The target is the dihydrofolate reductase (DHFR) domain of segregation and condensation protein A from Mycoplasma pneumoniae. The site is a largely nonpolar pocket formed by strands and helices, with polar and charged residues on the surrounding helices and loops.

Target sequence: MITLIWCQDKHFGIGRDNTIPWKLTEANQHFYNTTKNQTVVMGYNTFQELGDKLTDHNVVVLSKKHFEELQNNTNIKVFNSIEKLLQHHFNRDLYVIGGKQIFHHFIELADRLIISVLPVDFKCNLRLKLGLDSFELMQEQQHSQFKVQYWHKKHPERLSFNVFLE

The binder is a nanobody with this starting sequence: QLQLVESGGGLVQPGGSLRLSCEASGFTFSISSMGWYRQAPGKQRELVAYITSGGGTNYADSVKGRFTISRDNAKNTVYLQMNSLRPEDTAIYYCAKIVNFMGGIDVDYWGKGTPVTVSS

Residues are numbered sequentially along each chain, not by an antibody scheme. All structures and binding outcomes here are computational estimates, and none has been measured.

At the start, the binder's CDR3 loop reaches into the pocket, setting Phe101 against target Phe31 and Leu50, and Met102 against target Ile5, Trp6, Phe31 and Ile97. CDR1 and CDR2 make mostly polar contacts around the rim. Each mutant is compared with the parent sequence, meaning the best design so far.

Introducing G103F in CDR3 is predicted to raise binding to the target. Binder Gly103 uses only its backbone, hydrogen bonding to target Leu24 and Asn28. Phenylalanine keeps the Leu24 bond, gives up the other, and lays its ring against target Cys7, Leu24, Ala27, Asn28 and Phe31. Covering this mostly nonpolar patch plausibly outweighs the hydrogen bonds lost here and at target Glu49. The mutant becomes the parent sequence.

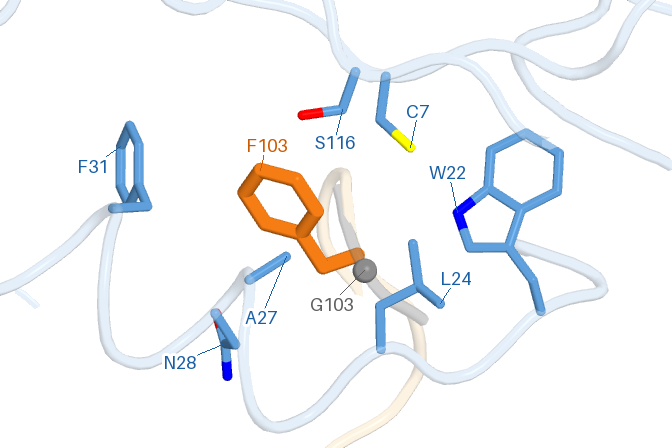
G103F with target Cys7, Leu24, Ala27, Asn28 and Phe31, showing the old side chain in gray, the new one in orange and target residues in blue. In every panel, a dashed line is a polar contact in that particular model; the text counts only contacts that most of the models share.

With I31T, G54S, N100Y and D106K, the predicted affinity of the binder for the target falls sharply. In the parent sequence, Ile31 rests on target Asp52, and Asn100 hydrogen bonds to target Thr19 and the Ile20 backbone, while binder Gly54 and Asp106 only graze the surface. Tyrosine may be too bulky at 100, or the new lysine may repel target Lys53. The mutant cannot be placed reliably on the target, however, and no single swap can be blamed. All four are dropped.

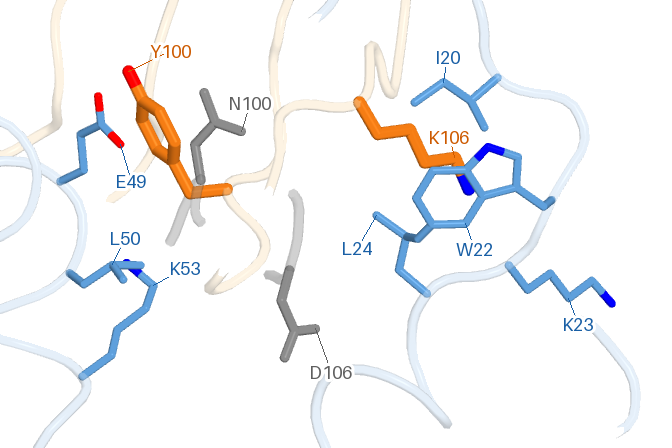
N100Y and D106K with target Ile20, Trp22, Glu49, Leu50 and Lys53.

If Y50R is introduced in CDR2, the computed verdict is probably weaker binding. Binder Tyr50 hydrogen bonds to the backbone of target Asn18. Arginine keeps that bond, engages target Thr19 and forms a salt bridge with target Glu49. Other contacts shift in both directions, with binder Val99 leaving target Leu50, for example. The contacts do not clearly explain the result, and Tyr50 stays.

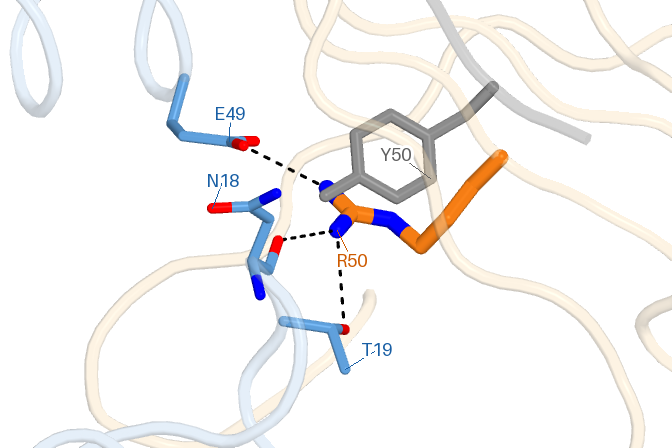
Y50R with target Asn18, Thr19 and Glu49.

For T28N, S33W, F101E and F103D, predicted binding is much lower. In CDR1 of the parent sequence, Thr28 brushes target Asp52, and Ser33 bonds to the target backbone at Gln48 and Glu49. Binder Phe101 lies against target Phe31, Thr46, Leu50 and Ile97, while binder Phe103 covers the neighboring patch. No dependable complex emerges after the swaps. Burying carboxylates in place of aromatic rings is likely to be costly, though the large tryptophan could also interfere. The parent sequence stands.

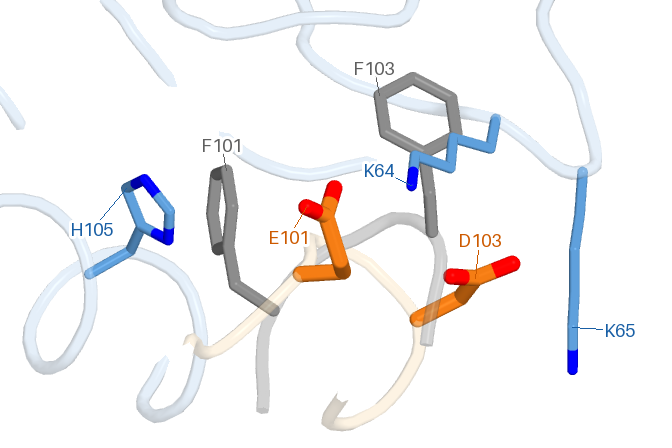
F103D and F101E with target Lys64, Lys65 and His105, the parent binder being overlaid on the mutant's pose.

If this binder is edited by T52S, G54S, M102G and I105L, it is expected to bind far less strongly. Binder Thr52, Gly54 and Ile105 make only glancing contact, whereas Met102 reaches target Ile5, Trp6, Phe31 and Ile97. Removing that side chain would leave the pocket underfilled, which makes M102G the natural suspect. This remains an inference, since the swaps come together and the mutant's position is uncertain. None is kept.

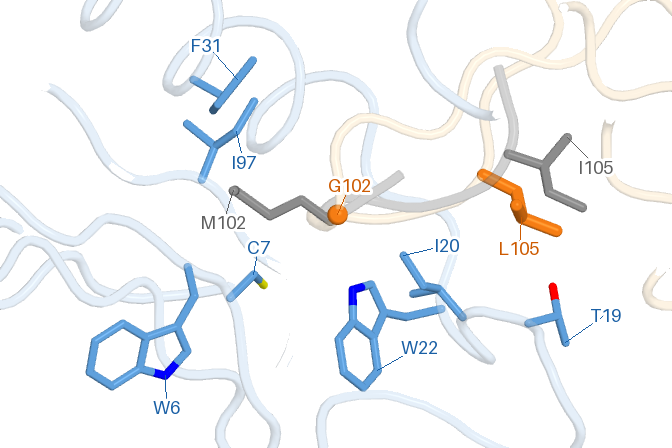
M102G and I105L with target Trp6, Cys7, Trp22, Phe31 and Ile97.

Introducing F103H is predicted to lower binding greatly. The phenyl ring it replaces sits among target Cys7, Leu24, Ala27, Asn28 and Phe31, and with histidine no trustworthy arrangement is found. A smaller, more polar ring may be unable to satisfy its nitrogens in these surroundings. The swap is rejected.

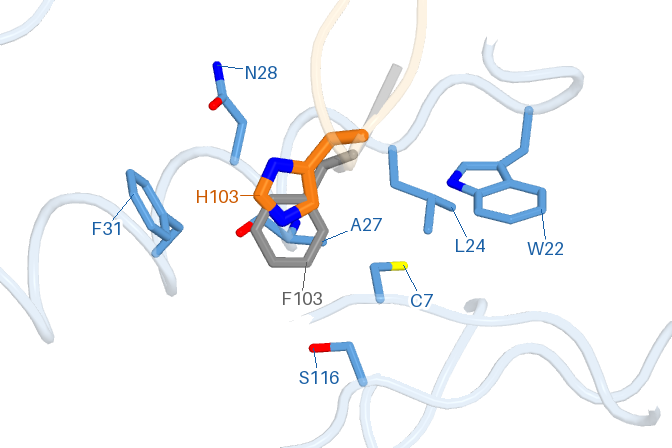
F103H with target Cys7, Leu24, Ala27, Asn28 and Phe31.

With F103M, the modelled affinity also falls steeply. Methionine is nonpolar, yet it yields no reliable complex in place of the ring's contacts, so hydrophobic character alone seems insufficient. Perhaps a side chain here must fit the patch closely, a demand that the original glycine avoids by having none. The parent sequence is unchanged.

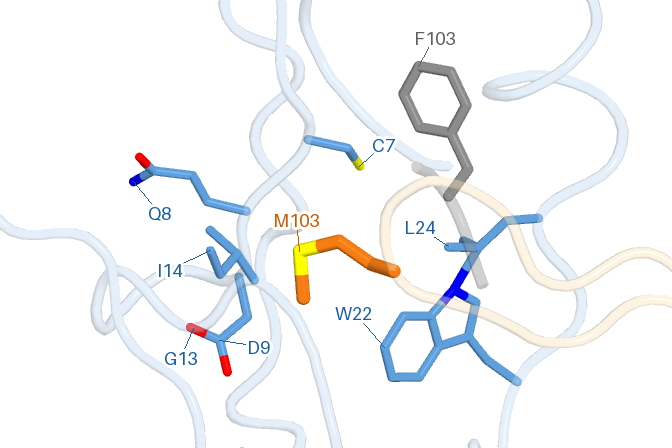
F103M with target Cys7, Gln8, Ile14, Trp22 and Leu24, the parent binder being overlaid on the mutant's pose.

If S32N, V99Y, F103G and D106E are introduced, the predicted verdict is improved binding. Binder Ser32 hardly reaches target Asp52, but asparagine hydrogen bonds to both its side chain and its backbone. Binder Tyr99 keeps the valine's contacts with target Leu50 and Lys53. The restored Gly103 gives up the ring's packing and regains its backbone bond to target Asn28. Binder Glu106, one methylene longer than aspartate, turns a marginal contact into hydrogen bonds with target Thr25 and Asn28.

Together, these polar contacts may compensate for the missing ring, although no swap can be credited alone. All four pass into the new parent sequence.

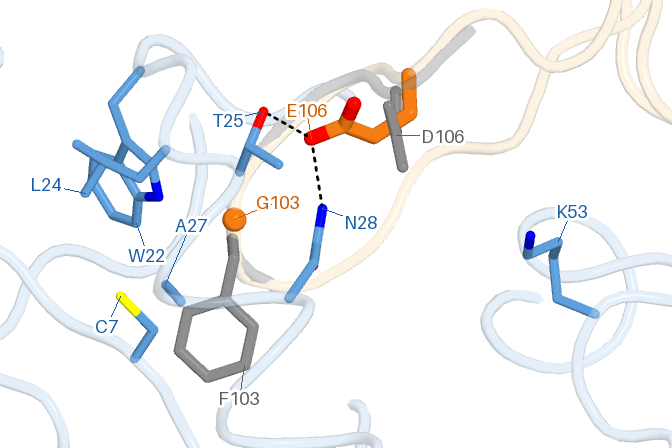
F103G and D106E with target Cys7, Leu24, Thr25, Asn28 and Lys53.

For G54S alone, computed binding is about steady. Binder Gly54 skims target Tyr44 and Gln48, and serine finds no lasting partner. Binder Tyr99 and Phe101 gain contact with target Tyr32, while CDR2 loses bonds to the target backbone at Asp17 and Asn18. These shifts may cancel, and the swap is not carried forward.

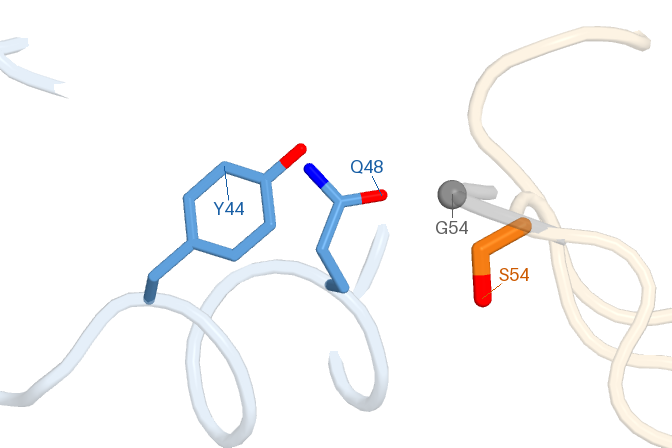
G54S with target Tyr44 and Gln48.

If the binder is edited by E106S, it is predicted to bind much less strongly. Binder Glu106 hydrogen bonds to target Thr25 and Asn28, whereas the serine mutant has no well-defined placement. Serine is uncharged and probably too short to span the gap. Since aspartate makes only slight contact in earlier designs that still form a complex, both reach and charge may contribute. Glu106 stays.

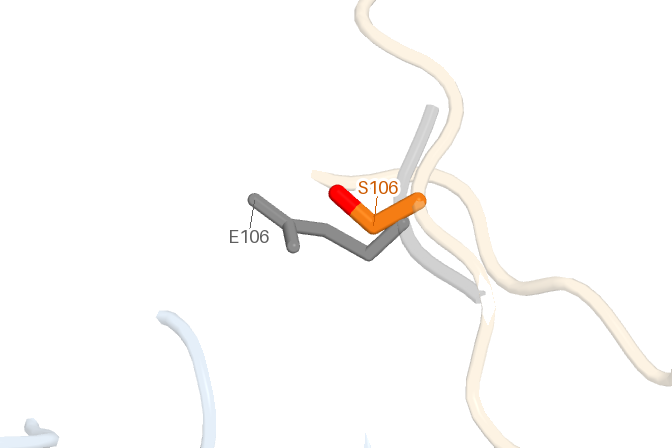
E106S, with the parent binder overlaid on the mutant's pose and no target residues drawn.

Introducing T52H is expected to leave binding roughly intact. Threonine and histidine alike only brush target Gln48 and Glu49, which suggests that this CDR2 side chain bears little load. Elsewhere, binder Tyr99 gains a bond to target Tyr32 as binder Tyr50 loses its bond to target Asn18. The parent sequence keeps Thr52.

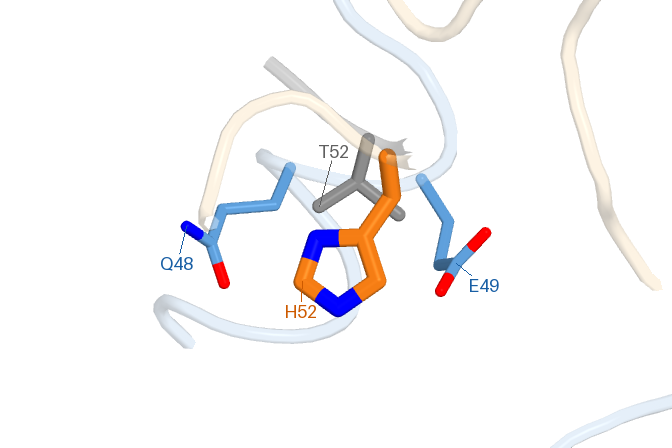
T52H with target Gln48 and Glu49.

With Y50S, the predicted affinity stays about where it was. Binder Tyr50 hydrogen bonds to target Asn18 and Thr19 and leans on the latter, while serine holds on to neither. Binder Phe101 meanwhile picks up target Lys53 and Leu54. Either this compensates, or the tyrosine's contacts are worth less than they appear. The swap is not adopted.

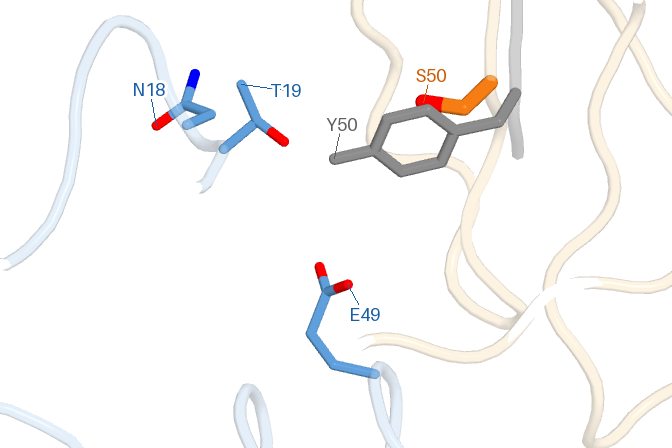
Y50S with target Asn18, Thr19 and Glu49.

If G56R is introduced, the computed verdict is stronger binding. Binder Gly56 in CDR2 has no persistent contact, but the long, positive arginine forms a salt bridge with target Glu49. That pairing is the likely source of the gain, though binder Phe101 also gains contacts with target Asn28 and Thr46. Arginine at binder position 50 reaches the same glutamate without benefit, so where the bridge comes from seems to matter. Arg56 joins the parent sequence.

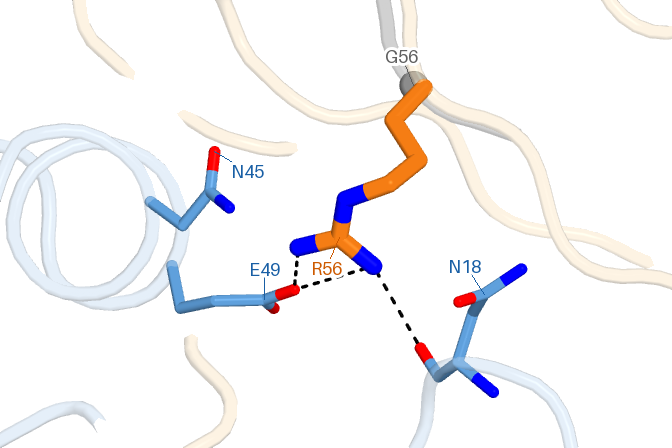
G56R with target Asn18, Asn45 and Glu49.

For G54S on this new background, predicted binding is again about steady. This time the serine hydrogen bonds to target Gln48, which glycine merely grazes. A bond at the rim may gain little because both partners could otherwise bond to water. Gly54 is retained.

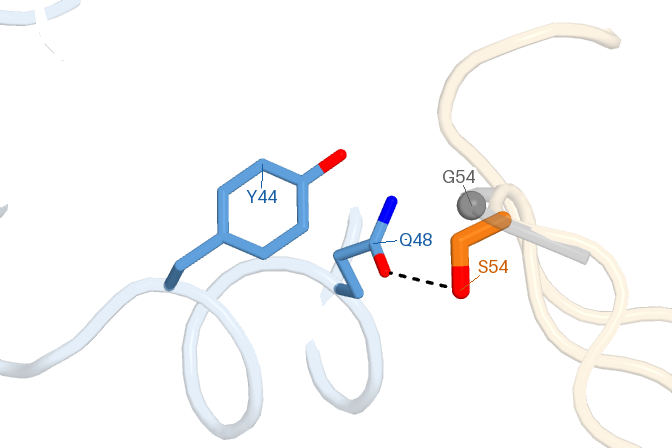
G54S in the Arg56 binder, with target Tyr44 and Gln48.

If the binder is edited by N100I, it is expected to bind more strongly. Isoleucine loses the asparagine's hydrogen bond to target Thr19 but preserves the backbone bond and packing with target Glu49. Next door, binder Tyr99 gains a hydrogen bond and packing with target Asp52, while the contacts of binder Phe101 rearrange. The branched, nonpolar side chain may seat the loop more favorably, although its own contacts do not explain the gain. The swap is kept.

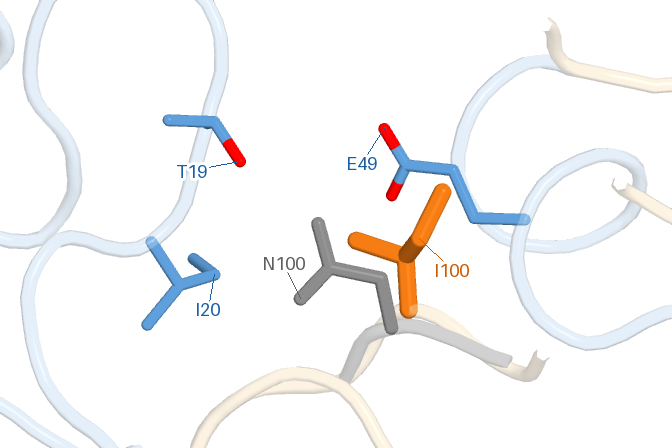
N100I with target Thr19, Ile20 and Glu49.

This mutant is the best design overall. It differs from the start by S32N, G56R, V99Y, N100I and D106E, and it is predicted to bind far better, with a confidently modelled interface.

Final sequence: QLQLVESGGGLVQPGGSLRLSCEASGFTFSINSMGWYRQAPGKQRELVAYITSGGRTNYADSVKGRFTISRDNAKNTVYLQMNSLRPEDTAIYYCAKIYIFMGGIEVDYWGKGTPVTVSS

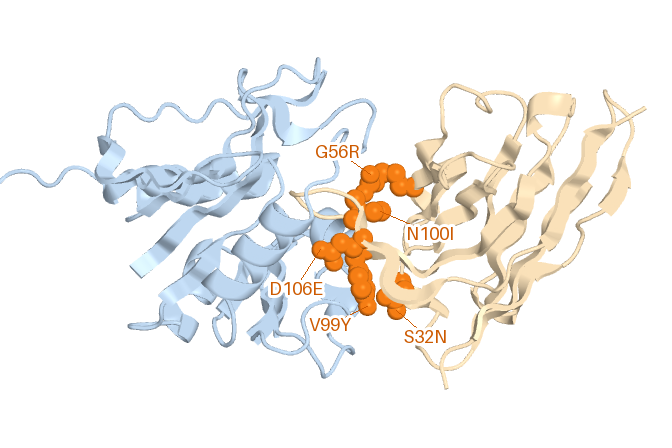
The whole final complex, with the target in pale blue, the binder in pale orange and side chains that differ from the start as orange spheres.

Against this target, the predictions favor a nonpolar CDR3 tip. Binder Phe101 lies against target Phe31, Tyr32, Leu50 and Ile97, binder Met102 meets target Trp6, Cys7 and Phe31, and isoleucine is preferred to asparagine at 100. Binder position 103 bonds to the backbone of target Leu24 and accepts glycine or phenylalanine.

Around the pocket, the predictions favor side chains long enough to reach polar partners. These are binder Glu106 for target Asn28, Tyr32 and Lys53, and binder Arg56 for target Glu49. Binder Asn32, Lys97 and Tyr99 all engage target Asp52, though their separate contributions are untested. Binder positions 52 and 54 tolerate the single swaps tried, and position 50 tolerates serine but probably not arginine.

The predictions argue against histidine or methionine at binder position 103 and against shortening Glu106 to serine. Less directly, since the evidence comes from combined swaps, they also disfavor putting acidic side chains into the pocket or removing the side chain of Met102.